# Designing a minibinder for an Acidobacteriota substrate-binding protein

The target is a substrate-binding domain-containing protein from Acidobacteriota, possibly just one domain of it.

Target sequence: MKRRVFLAAGAAGLAAACRRSGKRRIAVIPKGTSHLFWVSVQAGALAAGKQFNVEILWNGPATETDFNRQIQIIDAMIAQRVDGIAVAVSERQALAGPIDRAVAAGIPVTVFDSGVDTQSYMSYVGTDNVLAGRMAARKLAEILGGKGKVAVVLHMPGSLSTMDRETGFKDEVERKFPGLKIVAEQFGMSDRAKSRAAAENILAAHPDLDAFFTSTEPSATGTILALKSRDLQKKVKLVTVDSSDNLVEEMRAGVLSAMIAQDPFGMAFQTVKTLVDKLDGKQPPKRIDLEPIVITAPDLDKPEVQQLLKPDIRKYL

Starting binder: MQTLAEILEQMRIGLERIMNGHPDNAGQTAGKSPEEAAAYRRRFRRQFIAMMLRRIRNWFKSQ

This is the structural model for those sequences.
């Protein structure tokens, strides 16, 4: 009886109630919410929401280890019939099922930052690791004036993302910078103490070393400790991939010359754009590899770097 | 100085991760067909072996 009261005129009222915002709704699900990286992701997602006139539903676990919370959020978004889902997968096996369910329900899914053990998602958005290595080589060549002895503290044998960074660096040096000579390379094994040991071994074998390249934060941190233990942190230059609060502090102290950092703002913006493009009837690329950001000490106060280091989402609300 | 045993263990670890699809590598093969992912892994295996053989050769030269 009450449903019949919404006949013709009630259908207009019911349609108005169902169109509360009038916007398409895109869920953006990070790995966690407490780290500054994810605050920058949120800012990028909200910026895209403003530009493309879509509502961003931001929800994620408090910590990056709570993949069960990501599953619950995805299932809630399916039940709400959101128009698209963007997810940074915290556990590659556990998140495959929820993503498959979203796609089976007709909801396009873009995965970003980290991969997952399914192929049902529409697009993957990540960082161009080969280009990160090339950009590090160019920056190091600039710092050294195109000449010098360089060593690499590698990350982890068989880690394809960091091997792309390391290969990109070595290939760019060999192709473009013949005055730079790569004299040593050693794995830090994804461990700060082993990265320190690797850097110490290289320094002992190459007392005339001009610089290090490190492919990750653990490799960089261990190398910095090795340089400090020998009072070499002002003489031997360091360029790294990754950023962290500690690496920013080391850069301000003059220990680190450059960071080649991911762009969480741009990553989130492009991730939302893939879903908007899909909803607009376009076919986004299956894979998007984003250009990283070069950060040096003078860059630390630039607005775009501050947005990465100290994101302020209020500008986009 | 690294021992030869350490270098050989790093070679074993690396080959295993490249060819067996270690979880940390899921992002790098995302959006590739199975054939493209296999070709990508074969290229890295080749490059990785060349690097590790250079490190083994240099270890023998240092003896």
């Amino acid at each position: 009886m009450k449903r019949r009261v919404f006949l013709a005129a009630g259908a207009a009222g019911l349609a108005a109630a169902c169109r509360r915002s009038g916007k398409r709704r895109i869920a953006v699900i990070p790995k966690g919410t407490s780290h500054l990286f994810w605050v920058s992701v949120q800012a990028g997602a909200l910026a895209a929401g403003k530009q493309f006139n879509v509502e961003i539903l931001w929800n994620g676990p408090a910590t990056e280890t709570d993949f069960n919370r990501q599953i619950q959020i995805i299932d809630a978004m399916i039940a709400q019939r959101v128009d698209g889902i963007a997810v940074a997968v915290s556990e590659r096996q556990a998140l495959a099922g929820p993503i498959d369910r979203a796609v089976a329900a007709g909801i396009p899914v873009t995965v970003f930052d980290s991969g997952v053990d399914t192929q049902s998602y529409m697009s993957y958005v990540g960082t161009d690791n080969v280009l990160a290595g090339r950009m590090a080589a160019r920056k190091l060549a600039e710092i050294l004036g195109g000449k010098g002895k360089v060593a690499v503290v590698l990350h982890m044998p068989g880690s394809l993302s960091t091997m792309d960074r390391e290969t990109g660096f070595k290939d760019e040096v060999e192709r473009k910078f013949p005055g730079l000579k790569i004299v040593a390379e050693q794995f830090g094994m994804s461990d700060r103490a082993k990265s320190r040991a690797a850097a110490e071994n290289i320094l002992a074998a190459h007392p005339d070393l001009d610089a290090f390249f490190t492919s990750t934060e653990p490799s960089a941190t261990g190398t910095i400790l090795a340089l400090k233990s020998r009072d070499l942190q002002k003489k031997v230059k360091l360029v790294t991939v990754d950023s962290s609060d500690n690496l920013v502090e080391e850069m301000r102290a003059g220990v680190l010359s450059a960071m080649i950092a991911q762009d969480p703002f741009g990553m989130a913006f492009q991730t939302v754009k893939t879903l908007v493009d899909k909803l607009d009837g376009k076919q986004p690329p299956k894979r998007i590899d984003l250009e990283p950001i070069v950060i040096t000490a003078p860059d630390l106060d630039k607005p775009e770097v501050q947005q990465l280091l100290k994101p302020d989402i209020r500008k986009y609300l | 100085m690294q021992t030869l045993a350490e270098i050989l263990e790093q070679m074993r670890i690396g080959l295993e991760r490249i060819m067996n699809g270690h979880p940390d590598n899921a992002g790098q093969t995302a959006g590739k067909s199975p054939e493209e992912a296999a070709a990508y892994r074969r290229r890295f295996r080749r490059q990785f072996i060349a690097m590790m053989l250079r490190r083994i050769r240099n270890w023998f030269k240092s003896q």

Every structure and outcome here is a prediction, and none comes from experiment.

## The binder's three helices

How does the binder mutant p.Met1Gln/p.Gly14Met/p.Phe48Leu compare with its parent, the best design so far? It ranks far worse and is dropped. In the parent, Met1 makes a backbone hydrogen bond to target Asn201, Gly14 grazes target Pro157 and Gly158, and Phe48 rests against target Pro157, Met163 and Phe187. The mutant cannot be placed reliably on the target. Methionine may crowd glycine's narrow space, or leucine may underfill the aromatic ring's place.

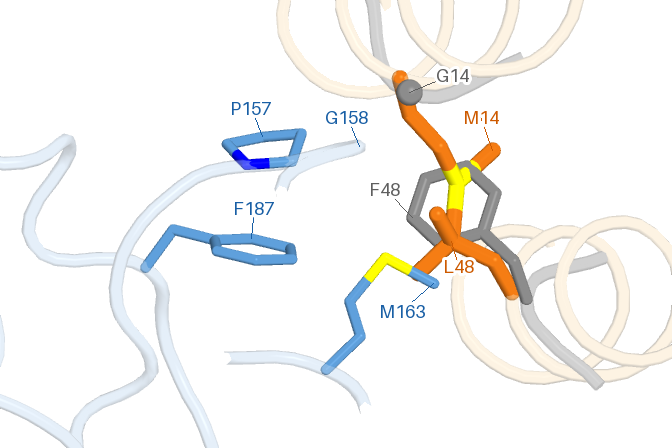
Binder changes p.Phe48Leu/p.Gly14Met by target Pro157, Met163 and Phe187, with old side chains gray, new ones orange and target residues blue. Here and below, any dashes link polar atoms that lie close in one sampled model; the description keeps to bonds found in a majority of the models.

What does p.Gln10Glu/p.Gly27Ser/p.Gln28Glu do? Predicted binding is stronger, and this mutant becomes the parent. In helix 1, Glu10 keeps glutamine's packing against target Pro157, Phe187 and Met189. In helix 2, Ser27 adds a hydrogen bond to the backbone of target Gly115, and nearby His22 gains a backbone bond to target Arg92. These may outweigh two costs: Glu28 trades a hydrogen bond to target Asp164 for a meeting of like charges, and Arg54 loses its salt bridge to target Glu185.

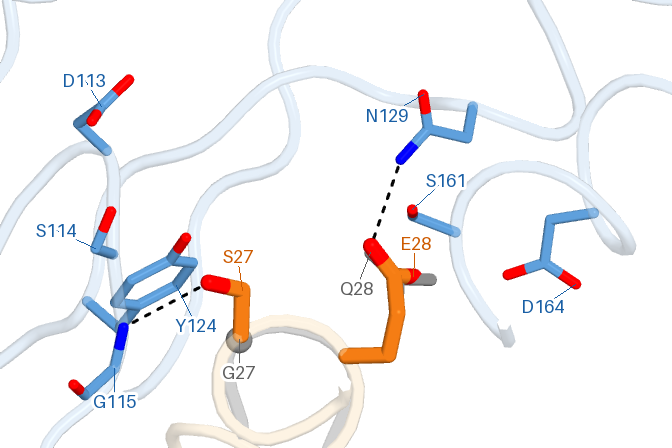
Binder changes p.Gln28Glu/p.Gly27Ser near target Gly115, Asn129 and Asp164.

Where does p.Glu10Ser/p.Met51Val stand? It ranks worse, so the parent stays. Ser10 retains target Met189 but no longer reaches Pro157 or Phe187. In helix 3, Val51 gives up methionine's packing against target Glu185 and Phe187, and binder Phe48 also loses that ring. Shorter side chains probably leave target Phe187 poorly covered.

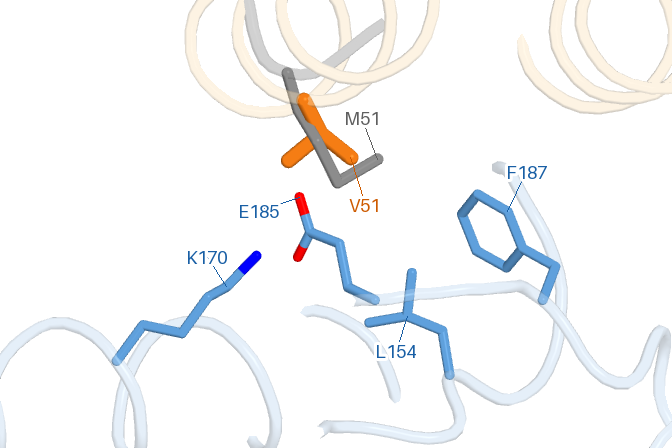
Binder change p.Met51Val with target Leu154, Lys170, Glu185 and Phe187.

## Along the target's Met156–Ser159 loop

What happens with p.Met1Thr/p.Arg17Trp? Predicted binding is weaker, and neither change is kept. Thr1 makes a backbone hydrogen bond to target Asn201, which the parent's Met1 only skims. Trp17, in helix 1, keeps arginine's contacts with target Met156 and Gly158 and adds Ser159. These gains leave the decline unexplained.

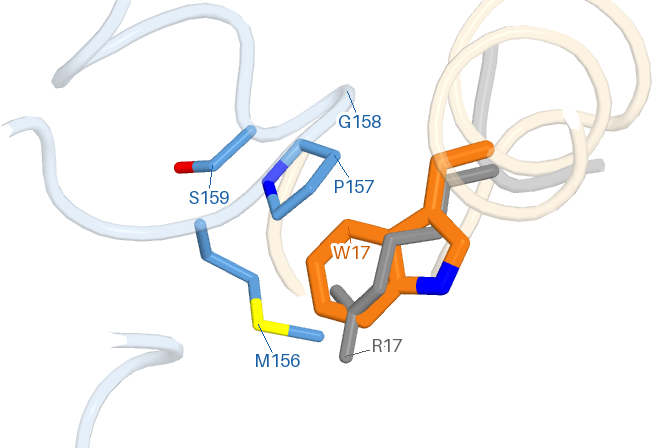
Binder change p.Arg17Trp beside target Met156 through Ser159.

How does p.Gly14Leu/p.Tyr40Phe fare? It ranks far worse and is discarded. No trustworthy binding arrangement emerges. Phenylalanine lacks the hydroxyl with which Tyr40, in helix 3, hydrogen-bonds to target Asp164, while leucine adds bulk facing target Pro157 and Gly158. Both mutants that enlarge Gly14 lack a reliable placement, suggesting little room there, though both carry other changes.

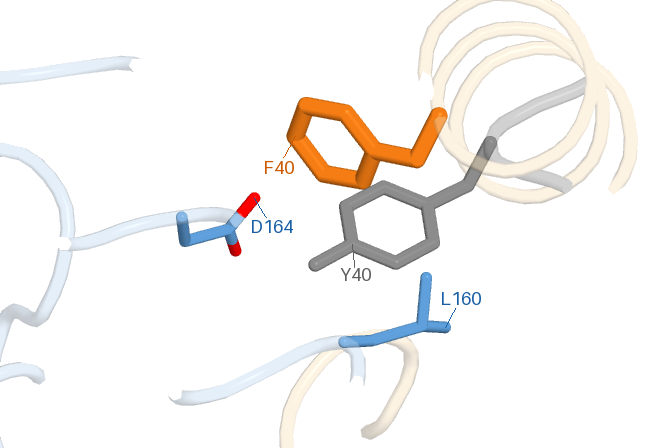
Binder change p.Tyr40Phe with target Leu160 and Asp164.

What is the effect of p.Arg17His/p.Ile18Leu/p.Asn25Thr? It ranks about level with the parent, which remains in place. His17 keeps arginine's packing and adds a hydrogen bond to the backbone of target Pro157. Leu18 loses isoleucine's contact with target Gly158, and Thr25 lacks asparagine's bonds to the backbone of target Gly158 and Leu160. Binder Asp24 now bonds to the backbone of target Leu160 and Ser161, perhaps compensating.

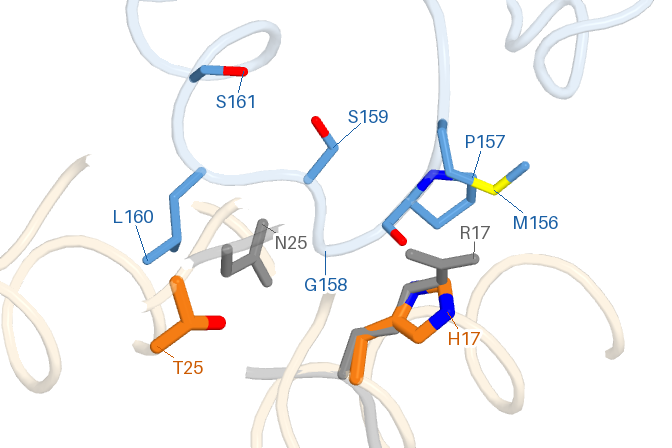
Binder changes p.Arg17His/p.Asn25Thr along target Met156 through Ser161.

How does the ranking respond to p.Ile13Thr/p.Arg17Phe/p.Phe48Met? The mutant ranks far worse, leaving the parent unchanged. Ile13 only brushes target Met156, Pro157 and Met189, and Thr13 brushes just Pro157. Phe17 touches the same residues as arginine. The clearest loss is at position 48, where methionine keeps target Pro157 and Met163 but misses Phe187. An aromatic ring may span this hydrophobic patch better than an aliphatic chain does.

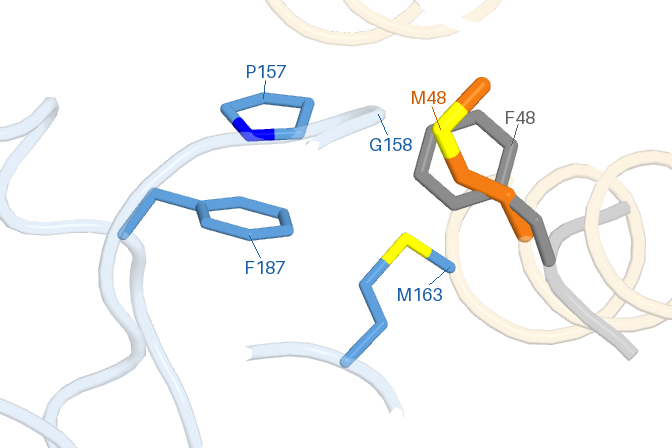
Binder change p.Phe48Met among target Pro157, Met163 and Phe187.

What comes of p.Ile18Glu/p.Met51Asn? Predicted binding weakens, and the mutant is set aside. Glu18 has no lasting target contact where isoleucine lay against Gly158. Asn51 only grazes target Lys170 and Glu185, abandoning Phe187. Valine missed that ring too, so position 51 probably needs methionine's reach as well as its nonpolar character.

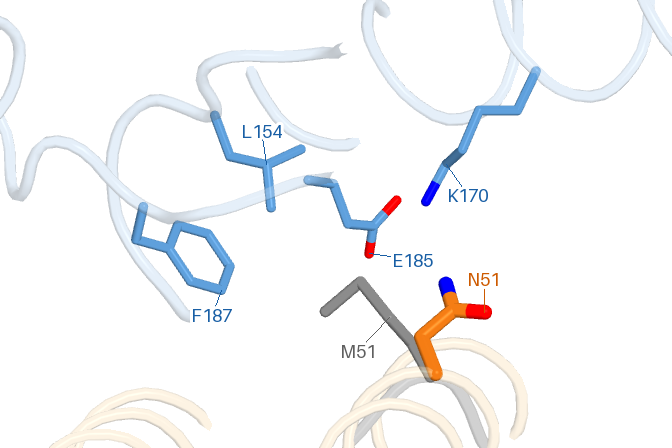
Binder change p.Met51Asn near target Lys170, Glu185 and Phe187.

## Around the target's Leu160

How does p.Gly21Pro/p.Phe44Ile compare? It ranks better and takes over as the parent. Pro21, in the loop after helix 1, loses glycine's backbone hydrogen bond to target Arg92, while Ile44, in helix 3, meets target Leu160 and Met163 as phenylalanine did. The gains lie elsewhere: Ser27 bonds to the backbone of target Asp113, Tyr40 packs against target Asp164, and Met51 reaches target Leu154. Proline may stiffen the loop, or the smaller isoleucine may let helix 3 settle closer.

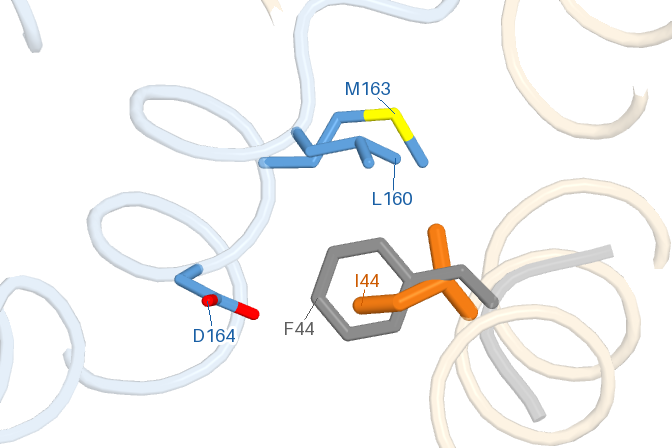
Binder change p.Phe44Ile with target Leu160, Met163 and Asp164.

What follows from p.Asn25Asp/p.Glu28Ala? Predicted binding is stronger, and both changes are carried forward. Asp25 keeps asparagine's hydrogen bond to the backbone of target Leu160 but loses the one to Gly158. Ala28 gives up target Ser161, retaining Leu160 and a backbone bond to target Arg287. Binder Ile18 now reaches target Leu160, and Arg17 shifts from target Met156 to Ser159. With several contacts lost, the cause is unclear, although alanine favors helices and may suit the neighborhood of acidic target Asp164 better than glutamate.

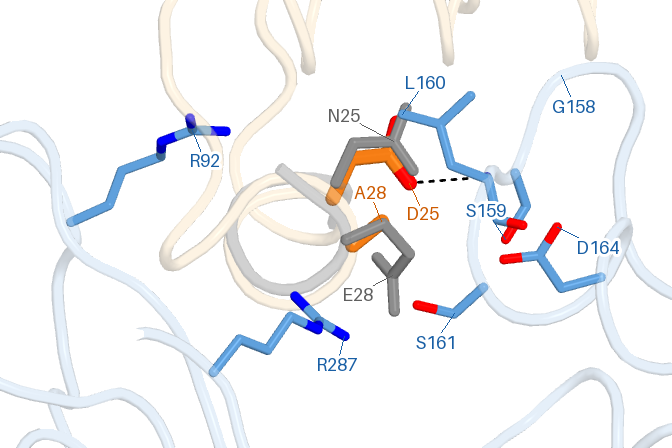
Binder changes p.Asn25Asp/p.Glu28Ala near target Gly158, Leu160, Asp164 and Arg287.

Where does p.Asp25Phe/p.Ala30Gln/p.Arg54Val land? It ranks far worse and goes no further. Phe25 still touches target Leu160 but cannot hydrogen-bond to its backbone, and binder Ile18 and Ile44 both lose that leucine. Val54 forfeits the salt bridge to target Glu185 that Arg54 has regained in this parent. Gln30, in the loop after helix 2, adds hydrogen bonds to target Val116 and Tyr121, apparently too little to offset the losses.

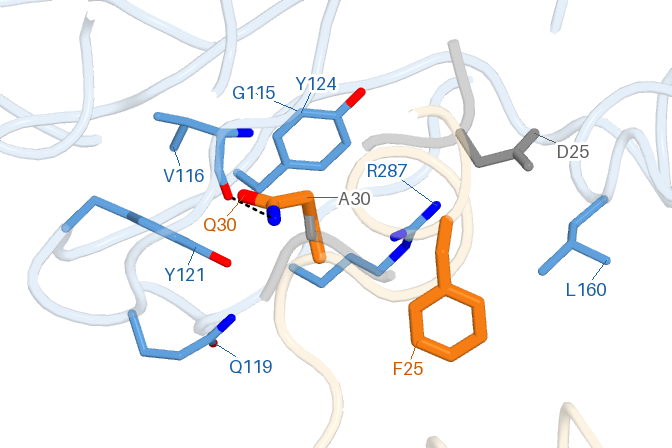
Binder changes p.Ala30Gln/p.Asp25Phe with target Val116, Tyr121, Tyr124 and Leu160.

What does p.Tyr40Ser/p.Ile44Leu bring? Weaker predicted binding means the parent is retained. Leu44 preserves isoleucine's contacts with target Leu160 and Met163, making position 40 the likelier cause. Serine has a hydroxyl but lacks tyrosine's reach, so both the hydrogen bond to target Asp164 and the packing against it and Leu160 disappear. Binder Ala28 also loses its backbone bond to target Arg287.

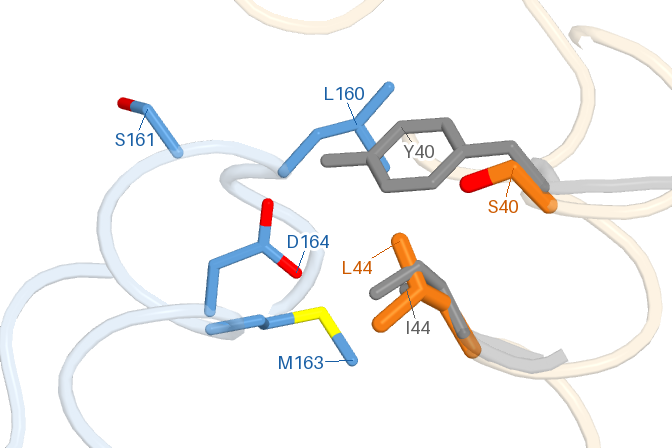
Binder changes p.Ile44Leu/p.Tyr40Ser by target Leu160, Met163 and Asp164.

How does p.Ala28Met/p.Tyr40Lys turn out? It ranks far worse, and the parent stands. Met28 extends to target Ser161 and Asp164 but loses the backbone bond to target Arg287. Lys40 forms a salt bridge with Asp164, yet gives up tyrosine's packing, and binder Ile18 also leaves target Leu160. A charge pair may be a poor exchange for covering that leucine.

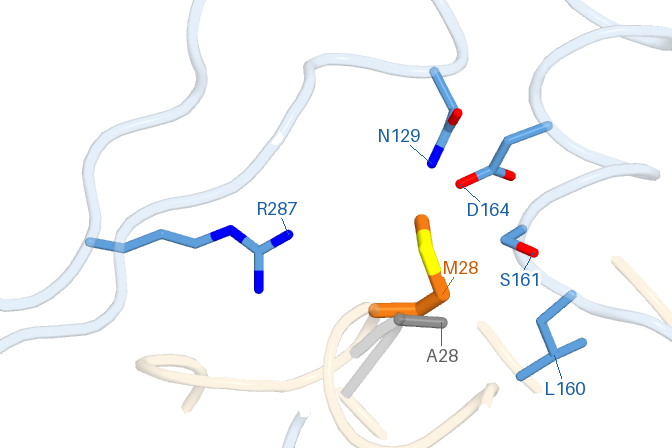
Binder change p.Ala28Met with target Leu160, Ser161, Asp164 and Arg287.

## Beside the target's Tyr121 and Tyr124

What about p.Thr29Met/p.Ala30Tyr/p.Tyr40Arg? Predicted binding is much weaker, so these changes are left behind. Met29 rests against target Leu160, which threonine only skimmed. Tyr30 leaves alanine's place against target Tyr124 and hydrogen-bonds to target Arg92 and Asp117. Arg40, like lysine, pairs with target Asp164 without replacing tyrosine's packing. Binder Ala26 loses target Arg92 and Ala28 its bond to target Arg287, suggesting that the bulkier residues displace helix 2.

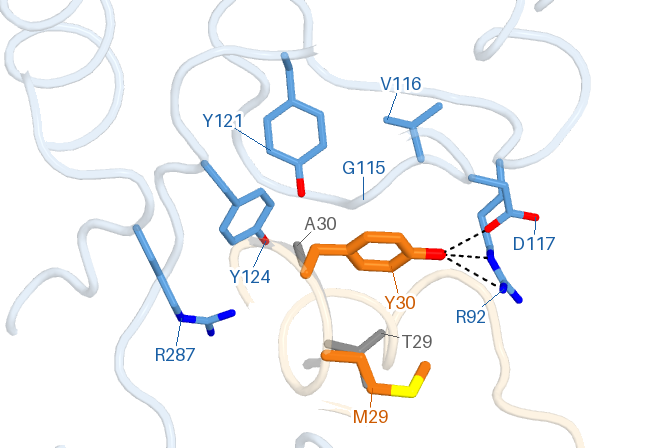
Binder changes p.Ala30Tyr/p.Thr29Met near target Arg92, Asp117 and Tyr124.

How does p.Gly31Tyr/p.Lys32Gln rank? It comes out far worse and is not adopted. Tyr31 keeps glycine's backbone bond to target Tyr121, adds packing against target Tyr124 and Arg287, and hydrogen-bonds to that arginine. Gln32 removes lysine's positive charge from beside it. Both look helpful locally, but binder Ile18, His22 and Ser27 lose their hold on target Leu160, Arg92 and Arg287, respectively. The loop may need glycine's flexibility to seat its neighbors.

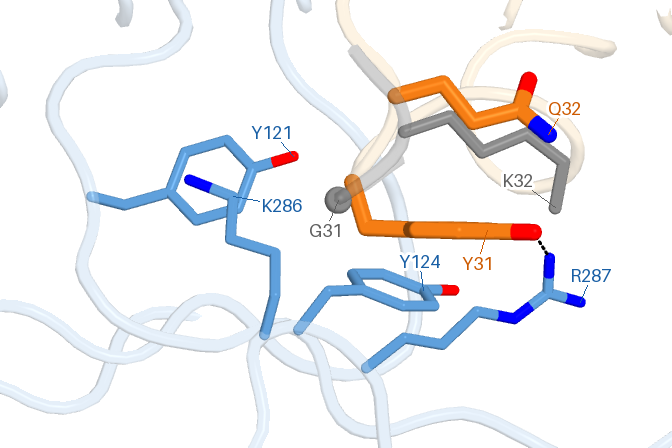
Binder changes p.Gly31Tyr/p.Lys32Gln with target Tyr121, Tyr124 and Arg287.

## The whole interface

The best design carries p.Gln10Glu/p.Gly21Pro/p.Asn25Asp/p.Gly27Ser/p.Gln28Ala/p.Phe44Ile. It ranks far better than the starting binder, and its interface is predicted with confidence.

Final binder: MQTLAEILEEMRIGLERIMNPHPDDASATAGKSPEEAAAYRRRIRRQFIAMMLRRIRNWFKSQ

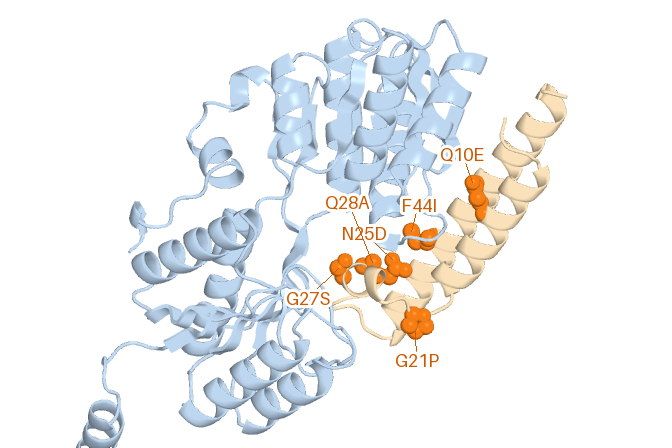
The final complex, with the target pale blue, the binder pale orange and side chains that differ from the start as orange spheres.

Since changes always came in groups, single-position preferences are inferences. The predictions favor covering the target's Pro157, Met163 and Phe187 with aromatic Phe48, flanked by long side chains such as Glu10 and Met51. Around target Leu160 they favor hydrophobic Ile18 and Ile44, a short hydrogen-bond acceptor such as Asp25, and Tyr40, which combines packing with a hydrogen bond to target Asp164.

They also favor small residues at binder positions 27, 28, 30 and 31, whose backbone bonds to target Arg287 and Tyr121, and glycine at 14. The predictions argue against bulk at these positions, shorter side chains over target Phe187, and trading Tyr40 for a positive charge, even when a change adds contacts of its own.